# Fitting a helical minibinder to a PF06252 family protein

How does a small protein cover a long, oily surface fringed with charges? This site, on a PF06252 family protein from Peptostreptococcaceae, mixes leucines, isoleucines and aromatic rings with lysine-bearing loops. A binder must bury the nonpolar groups without stranding polar ones away from water.

Target sequence: MDKNINILNDLIEIYKKLLPHKDILDLKKSFKYNEDQVDSVLSYFKNMNPSNTKTASQNKKKSNLPELNSRKDAEEYYLKNMIHDKSDKKSKQKIIDNYYLEDLRKLYFLIFSSNSKDKKIIILEKLEQYFENISRAKNL

Starting binder, three helices in 93 residues: DEFDFYDYFDDDDYYNYKALYKFVKFLKKTLEKFIKSLIKLIKKLKKATGNPNSPPYKILDEIEKELKKLAKIVKIKANLLLKSIADIIKALQ

The predicted pose of the binder on its target:
Amino acid sequence: MDKNINILNDLIEIYKKLLPHKDILDLKKSFKYNEDQVDSVLSYFKNMNPSNTKTASQNKKKSNLPELNSRKDAEEYYLKNMIHDKSDKKSKQKIIDNYYLEDLRKLYFLIFSSNSKDKKIIILEKLEQYFENISRAKNL
Amino acid sequence: DEFDFYDYFDDDDYYNYKALYKFVKFLKKTLEKFIKSLIKLIKKLKKATGNPNSPPYKILDEIEKELKKLAKIVKIKANLLLKSIADIIKALQ
């Protein structure tokens, strides 16, 4: 139905047909993913573009970010809920996984009074720097 | 070294389509590498028959032709999908 989903399915079906034969040509390192893993990618892509379930897609998944109306609200929320070890990739990824891009853009707007066009990780890094700067200023 | 889809998929469509782009590049590279290696093996087997007019040689030649068609199909389909995903990523920026 969706041309992109059909092409992805075709490539995955070829991959699955070749997967049992990966040892024949010493290519087992190239076939990193098993059948269930590649099927999971297909399912993820179908859910990102649901062609069969329009009523389910009307309700956007709920954001973890409550309604925030001021810079002070945004600062208090970040300090309570989003402090992480910025040198730890897993800790940073947890924050990225828990919030939508638009949630991070809303925080950025409330704190910096401007609209960011950056991707999630860059917005998070700018927020980290802002709060580090405030923390240093208070302790000096 | 192993791509872990759960580390890169989130609720942000932009990052999800970037992860999908990487996955399709992986599929393309893996499938093309396998098919090319198989074509190389078929060429060696054809040479080992010693006689281009023999039935085994002709069978291997037909297999080689079909593998070349499959490699072309994989390339065309993968490139079409990569282009489409890249356009979606650009629209989400």
């Amino acid at each position: 139905m969706d041309k992109n989903i059909n092409i992805l399915n075709d490539l995955i079906e070829i991959y699955k047909k070749l997967l049992p034969h990966k040892d024949i040509l010493d290519l087992k390192k190239s076939f990193k993913y098993n059948e269930d893993q590649v099927d999971s990618v297909l399912s993820y892509f179908k859910n990102m573009n649901p062609s069969n379930t329009k009523t389910a897609s009307q309700n956007k998944k709920k954001s973890n970010l409550p309604e925030l109306n001021s810079r002070k609200d945004a600062e208090e929320y970040y300090l309570k809920n989003m402090i992480h070890d910025k040198s730890d990739k897993k800790s940073k990824q947890k924050i990225i996984d828990n919030y939508y891009l638009e949630d991070l853009r809303k925080l950025y707007f409330l704190i910096f009074s401007s609209n960011s066009k950056d991707k999630k990780i860059i917005i998070l890094e700018k927020l980290e720097q802002y709060f580090e700067n405030i923390s240093r200023a208070k302790n000096l | 070294d192993e791509f872990d889809f759960y580390d890169y998929f989130d609720d942000d469509d932009y990052y999800n389509y970037k992860a999908l782009y990487k996955f399709v590049k992986f599929l393309k590279k893996t499938l093309e590498k396998f098919i090319k290696s198989l074509i190389k093996l078929i060429k060696k087997l054809k040479k080992a028959t010693g006689n281009p007019n023999s039935p085994p040689y002709k069978i291997l030649d037909e297999i080689e032709k079909e593998l070349k068609k499959l490699a072309k199909i994989v390339k065309i389909k993968a490139n079409l999908l990569l282009k489409s995903i890249a356009d979606i990523i650009k629209a989400l920026q």

Every structure and binding outcome here is computed, with nothing measured. Each step alters the baseline, the best design so far. Residues are the binder's unless marked as the target's.

## Helix 1 and the rim of the site

Problem 1. Phe3 and Phe9 rest on target Tyr33 and Tyr44, Asp10 pairs with target Lys120, and Leu80 grazes target Ile7. With F3I, F9L, D10S and L80I, is predicted binding tightened or loosened?

Solution. Seemingly neither, by prediction, so the baseline stays. Ile3 loses contact and Ser10 loses the salt bridge, but Leu9 keeps target Tyr44 and Ile80 packs against target Ile7. Losses and gains may cancel.

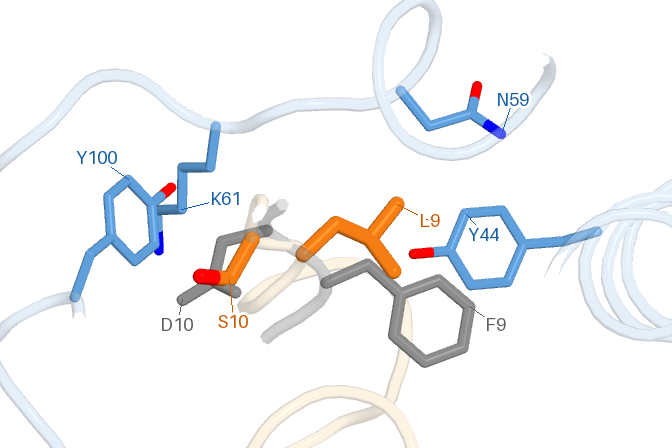
D10S and F9L near target Tyr44 and Tyr100, the old binder overlaid on the new pose, with old side chains gray, new ones orange and target residues blue. In every panel, a dashed line is a polar contact in that particular model; the text goes by what most predictions agree on, which may be fewer bonds.

Problem 2. Tyr8 has no steady partner, Lys33 touches target Leu27 and Ser30, and Phe34 sits among target Leu18, His21, Leu25, Leu27 and Phe31. Would one anticipate a drop in predicted binding with Y8I, K33D and F34Y?

Solution. No, better binding is predicted, and all three carry forward. The pose shifts, Asp33 makes little contact, and Ile8 reaches target Val41. Tyr34 keeps the ring's packing while hydrogen-bonding to target His21's backbone, a plausible source of gain alongside Ile8.

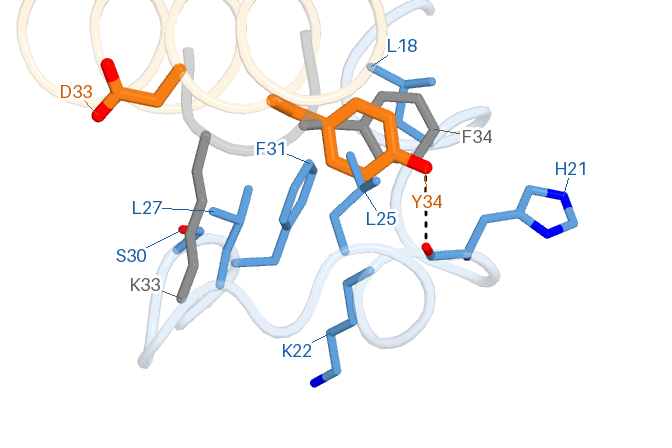
F34Y and K33D beside target His21, Leu25, Leu27 and Ser30.

Problem 3. Asp12 and Ala78 skim target Leu101 and Leu11, while Ser84 hydrogen-bonds to target Asn4. Would D12N, A78T and S84N hurt the binder's predicted grip?

Solution. No, predicted binding holds steady, and the baseline stands. Asn12 finds no partner, Thr78 packs against target Leu11, and Asn84 preserves the hydrogen bond. The added packing apparently counts for little here.

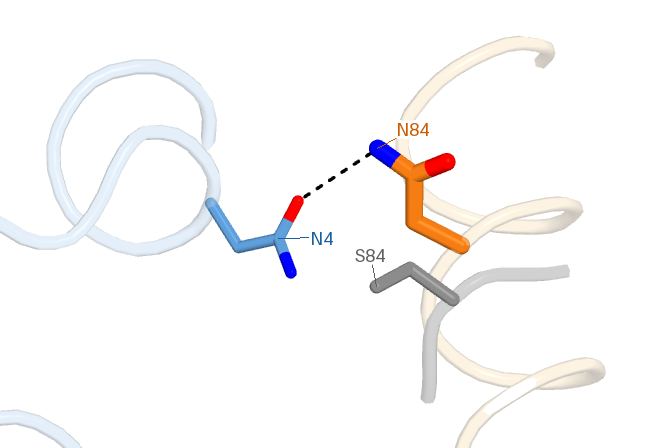
S84N beside target Asn4.

Problem 4. Asp11 bonds to the target's Leu101 backbone and Lys120 charge, Leu41 covers target Leu25, and Ser84 bonds to target Asn4. Do D11I, L41Y and S84T tighten or loosen modelled binding?

Solution. They loosen it in the model and are dropped. Ile11 lies along target Asp97 to Tyr100 without the salt bridge, Tyr41 loses contact, and Thr84 loses the hydrogen bond. Asp10 also nears target Asp97, so poorer charge matching may contribute.

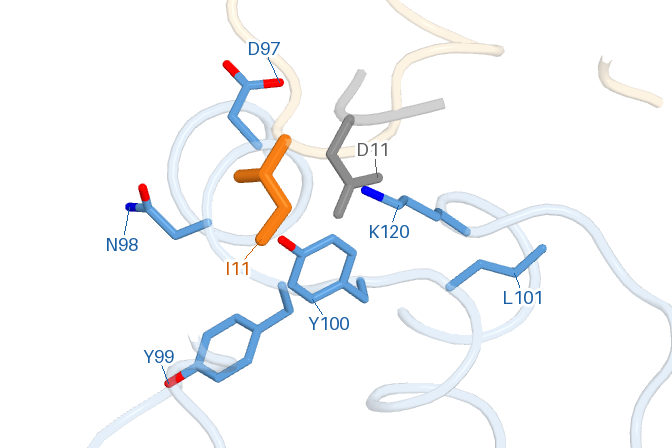
D11I with target Asp97, Tyr100, Leu101 and Lys120.

## Helix 2 and the loops before it

Problem 5. Glu2 pairs with target Lys32, Leu31 packs against target Ile14 and Tyr15, and Ala78 skims target Leu11. Should the variant with E2D, L31F and A78T be expected to bind less well?

Solution. No, better binding is expected, and this becomes the baseline. Asp2 gives up the salt bridge, Thr78 meets target Leu11, and Phe31 spans target Leu11, Ile14, Tyr15 and Leu18. The larger ring probably fills this oily patch better, though no variant isolates it. Tyr34 now bonds to target His21's side chain.

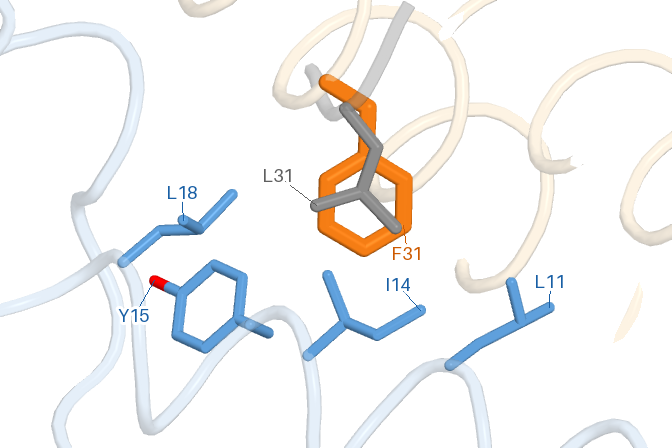
L31F among target Leu11, Ile14, Tyr15 and Leu18.

Problem 6. Asp2 brushes target Lys32, Asp11 brushes target Tyr100, Leu101 and Lys120, and Asp13 hydrogen-bonds to target Thr53. Would D2Y, D11N and D13A hurt the computed grip?

Solution. Yes, predicted binding weakens, and they are discarded. No replacement makes firm contact, and Tyr6 loses target Lys89's backbone and Lys92. Removing three negative charges may reduce attraction to this lysine-rich target.

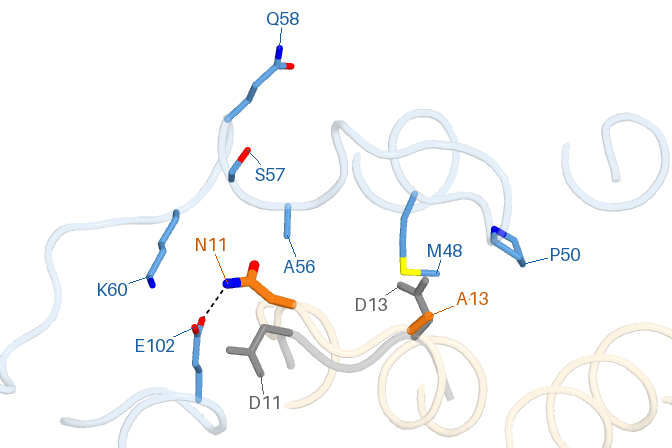
D11N and D13A near target Met48, Lys60 and Glu102.

Problem 7. Phe3 contacts target Tyr33 and Val41; Asn16, target Tyr44, Phe45 and Met48; and Leu20, target Leu8 and Phe45. With F3R, N16D and L20N, is predicted binding tightened or loosened?

Solution. Greatly loosened, by prediction, so the baseline stays. No reliable pose emerges. Charged and polar groups probably pay heavily for leaving water to face these nonpolar surfaces.

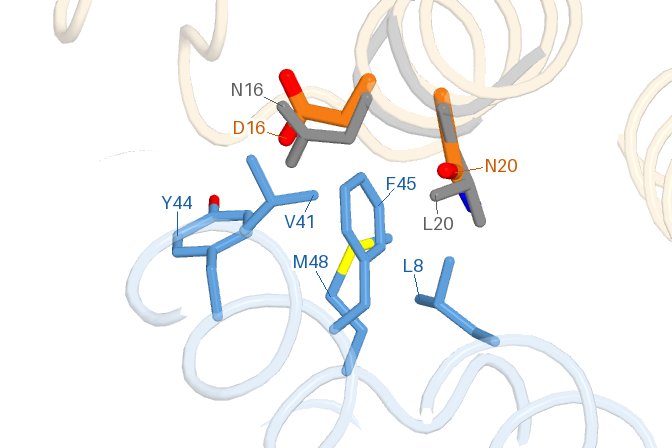
N16D and L20N, overlaid on the earlier pose, near target Leu8, Tyr44 and Phe45.

Problem 8. Asp13 bonds to target Thr53, Phe23 nestles among target Leu8, Ile12, Val38 and Val41, and Leu27 meets target Tyr15. Would one anticipate lower predicted affinity from D13F, F23L and L27A?

Solution. Yes, much weaker binding is predicted, and none is kept. The binder has no dependable placement. Shrinking two central side chains likely leaves hollows in the interface.

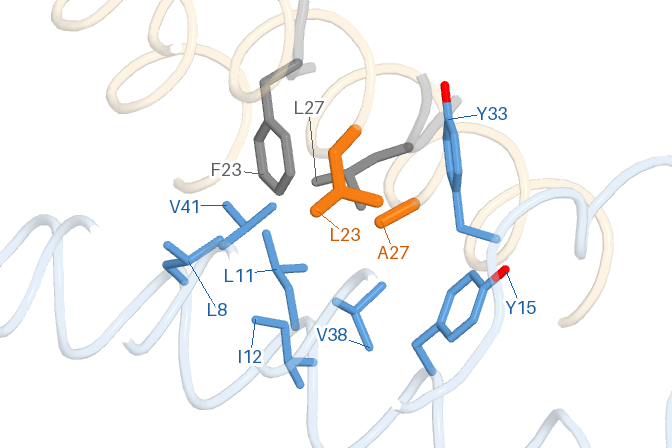
F23L and L27A with target Leu8, Ile12, Tyr15 and Val41.

## Contacts across the three helices

Problem 9. Ile8 packs against target Val41 and Phe45, Tyr34 bonds to target His21, Thr78 touches target Leu11, and Ser84 bonds to target Asn4. Would I8Y, Y34F, T78S and S84N hurt the predicted grip?

Solution. Yes, modelled binding falls sharply, and the baseline stands. Tyr8 loses contact, Ser78 hardly reaches, and Phe34 packs but lacks the bonding hydroxyl; Asn84 keeps its bond. Undoing several earlier changes together probably explains the drop.

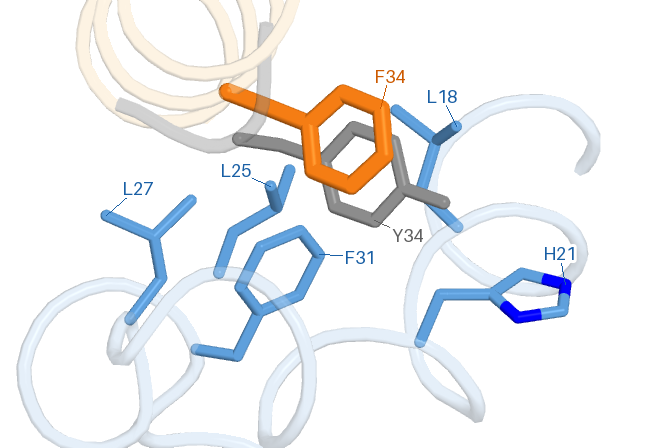
Y34F amid target Leu18, His21, Leu25, Leu27 and Phe31.

Problem 10. Phe3 contacts target Tyr33 and Val41, Tyr34 bonds to target His21, Thr78 touches target Leu11, and Leu81 covers target Asn4, Ile7 and Leu8. Do F3H, Y34F, T78I and L81I tighten or loosen computed binding?

Solution. They loosen it greatly in the model and are dropped. Both isoleucines keep their partners, but His3 disengages, Phe34 loses target His21, and Tyr6 leaves target Lys89 and Lys92. Weakening both ends of the interface may be responsible.

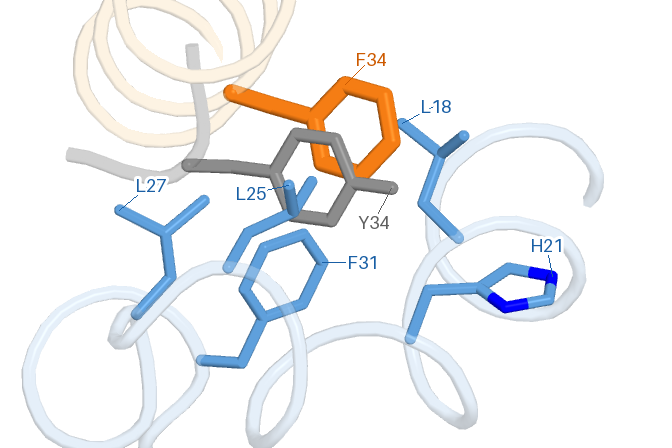
Y34F beside target His21, Leu25 and Phe31.

Problem 11. Ile8 touches target Val41, Tyr44 and Phe45, Asp33 bonds to target Ser30, and Leu81 covers target Asn4, Ile7 and Leu8. Should the variant with I8F, D33E and L81I be expected to bind less well?

Solution. Yes, far weaker binding is expected, so none survives. Phe8 loses target Phe45 and a backbone hydrogen bond, while Glu33 and Ile81 keep their partners. These modest differences leave the large drop mostly unexplained.

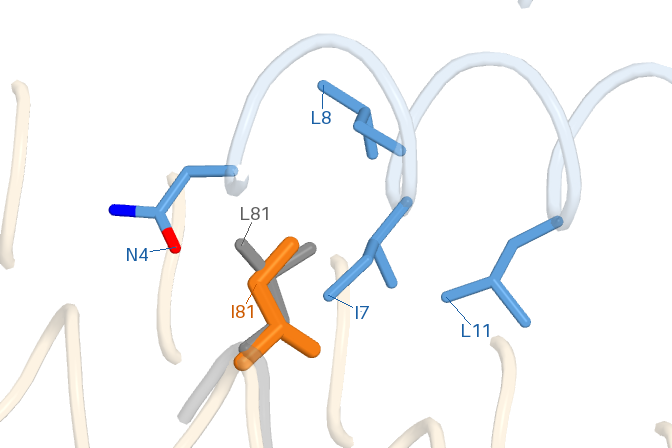
L81I against target Asn4, Ile7, Leu8 and Leu11.

Problem 12. Asp10's backbone bonds to target Tyr44, Leu20 meets target Leu8 and Phe45, and Tyr34 fills the pocket beside target His21. Would D10N, L20I and Y34K hurt the modelled grip?

Solution. Yes, severely, by prediction, and the baseline remains. No trustworthy pose forms. Lysine probably suits a leucine-lined pocket poorly, and branched isoleucine may fit differently at position 20.

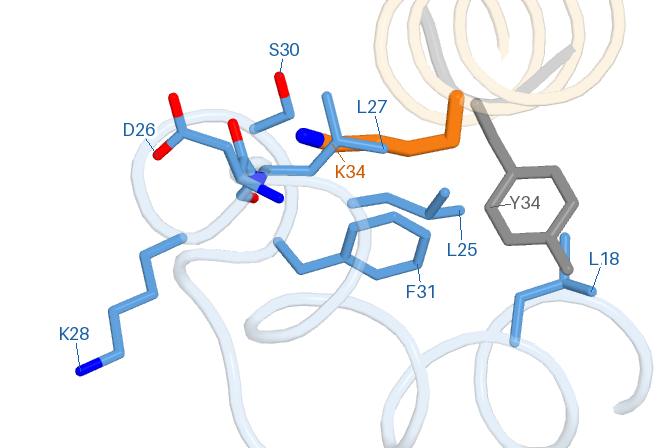
Y34K, overlaid on the earlier pose, near target Leu18, Leu25 and Phe31.

Problem 13. Tyr6 lies against target Lys89, Lys92, Gln93 and Ile121; Leu20, target Leu8 and Phe45; and Leu27, target Tyr15. With Y6D, L20P and L27Q, is predicted binding tightened or loosened?

Solution. Greatly loosened, as computed, and all are discarded. The pose becomes uncertain. Proline may disrupt helix 2, while the other changes replace packing surfaces with polar groups.

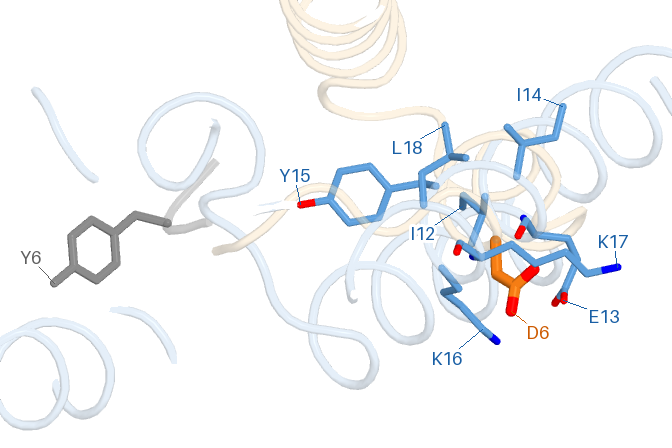
Y6D, overlaid on the earlier pose, with target Ile12 through Leu18.

Problem 14. Phe3 contacts target Tyr33 and Val41, Asp10 bonds to target Tyr44, and Tyr34 occupies its pocket by target His21. Would one anticipate a drop in computed binding with F3V, D10E and Y34Q?

Solution. Yes, far weaker binding is predicted, leaving the baseline in place. No convincing complex appears. Glutamine can hydrogen-bond but presumably cannot replace a ring's broad packing.

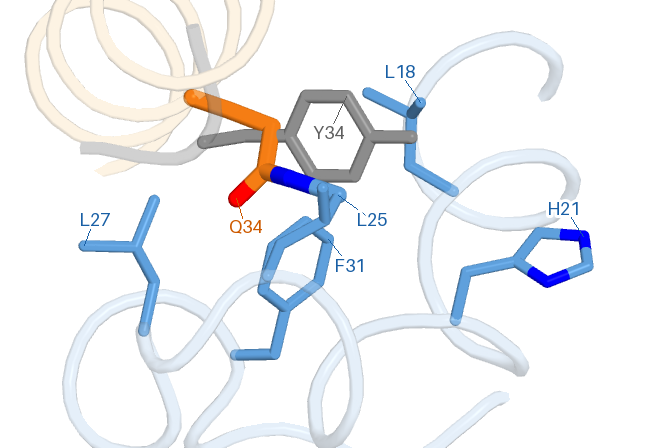
Y34Q with target Leu18, His21, Leu25 and Phe31.

## The flanks of the interface

Problem 15. Asn16 bonds to target Tyr44 and touches target Phe45 and Met48, Glu32 has no steady partner, and Leu38 and Leu41 graze target Leu25. Would N16A, E32K, L38M and L41Y hurt the predicted grip?

Solution. No, predicted binding improves, and all four carry forward. Ala16 keeps only target Met48, Lys32 stays free, and Met38 and Tyr41 both pack against target Leu25. Their longer reach may help, as may Asp11's restored salt bridge to target Lys120. Tyr41 made no steady contact in step 4, so context seems to matter.

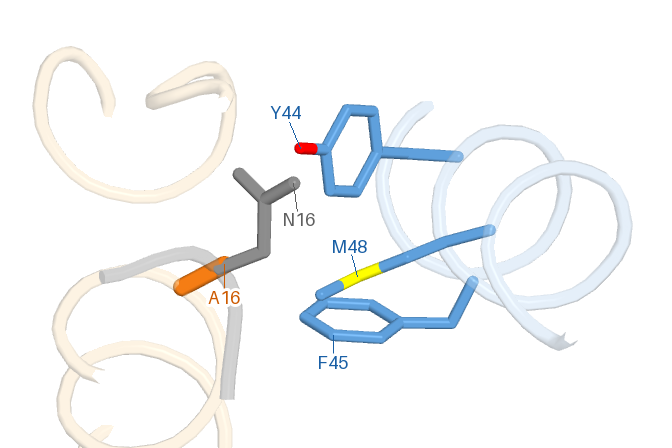
N16A beside target Tyr44, Phe45 and Met48.

Problem 16. Ile8 touches target Val41, Ser37 touches target Leu27, and Leu81 covers target Asn4, Ile7 and Leu8. Do I8D, S37L and L81N tighten or loosen modelled binding?

Solution. They loosen it greatly in the model and are dropped. Leu37 adds target Leu25, but Asp8 leaves target Val41, Asn81 leaves target Leu8, and salt bridges to target Lys119 and Lys120 vanish. Polar groups likely suit positions 8 and 81 poorly.

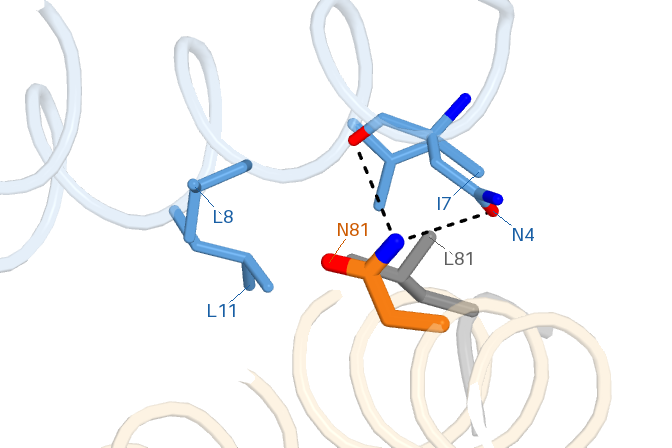
L81N near target Asn4, Ile7, Leu8 and Leu11.

Problem 17. Phe3 rests on target Tyr33; Phe5, target Gln37; Phe9, target Tyr44 and Gln93; and Leu81, target Asn4, Ile7 and Leu8. Should the variant with F3R, F5M, F9H and L81F be expected to bind less well?

Solution. Yes, much weaker binding is expected, so the baseline stays. The pose shifts and Phe81 gains target Leu11, but Arg3, Met5 and His9 all disengage. Those three phenylalanines probably anchor this end together.

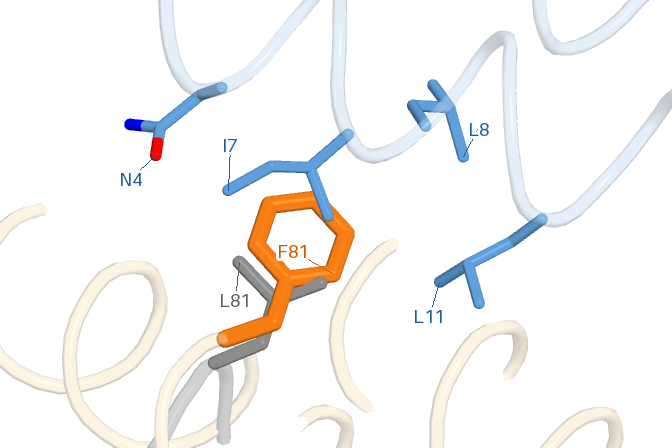
L81F with target Asn4, Ile7, Leu8 and Leu11, the old binder overlaid on the new pose.

Problem 18. Asp7 pairs with target Lys119, Val74 touches target Ile14, and Leu80 grazes target Ile7. Would D7E, V74L and L80F hurt the computed grip?

Solution. No, predicted binding holds steady, and the baseline is retained. Glu7 and Leu74 keep their partners. Phe80 packs against target Lys3 and Ile7, perhaps offsetting Leu70's loss of target Ile14 and Leu18.

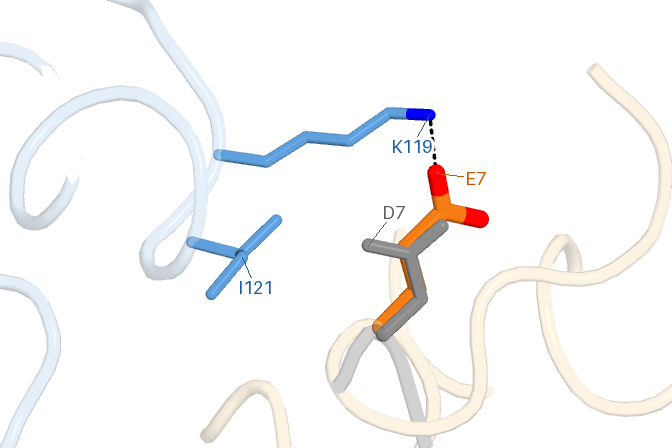
D7E beside target Lys119 and Ile121.

## What the target wants

The best design combines the changes of steps 2, 5 and 15. It has a confidently modelled interface and is predicted to bind far better than the start.

Final binder: DDFDFYDIFDDDDYYAYKALYKFVKFLKKTFKDYIKSMIKYIKKLKKATGNPNSPPYKILDEIEKELKKLAKIVKIKTNLLLKSIADIIKALQ

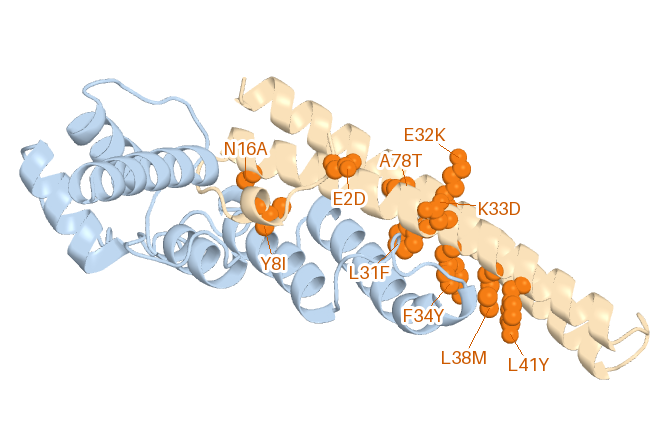
The final complex, target pale blue and binder pale orange, with side chains that differ from the start as orange spheres.

Because changes come in groups, each position's preference is an inference. The predictions favor a nonpolar face on helix 2: Leu20, Phe23, Leu27 and Phe31 against target Phe45, Val41, Tyr15 and Ile14. They favor tyrosine at 34, whose ring packs among leucines while its hydroxyl reaches target His21, with Met38 and Tyr41 covering target Leu25.

On the flanks, they favor aromatic rings at 3, 5, 6 and 9, isoleucine at 8, leucine at 81, and acids at 7 and 11 facing target Lys119 and Lys120. Positions 74, 80 and 84 appear more tolerant. The predictions argue against polar groups at the oily contacts, smaller central side chains, proline in helix 2, and stripping several acids or rings at once.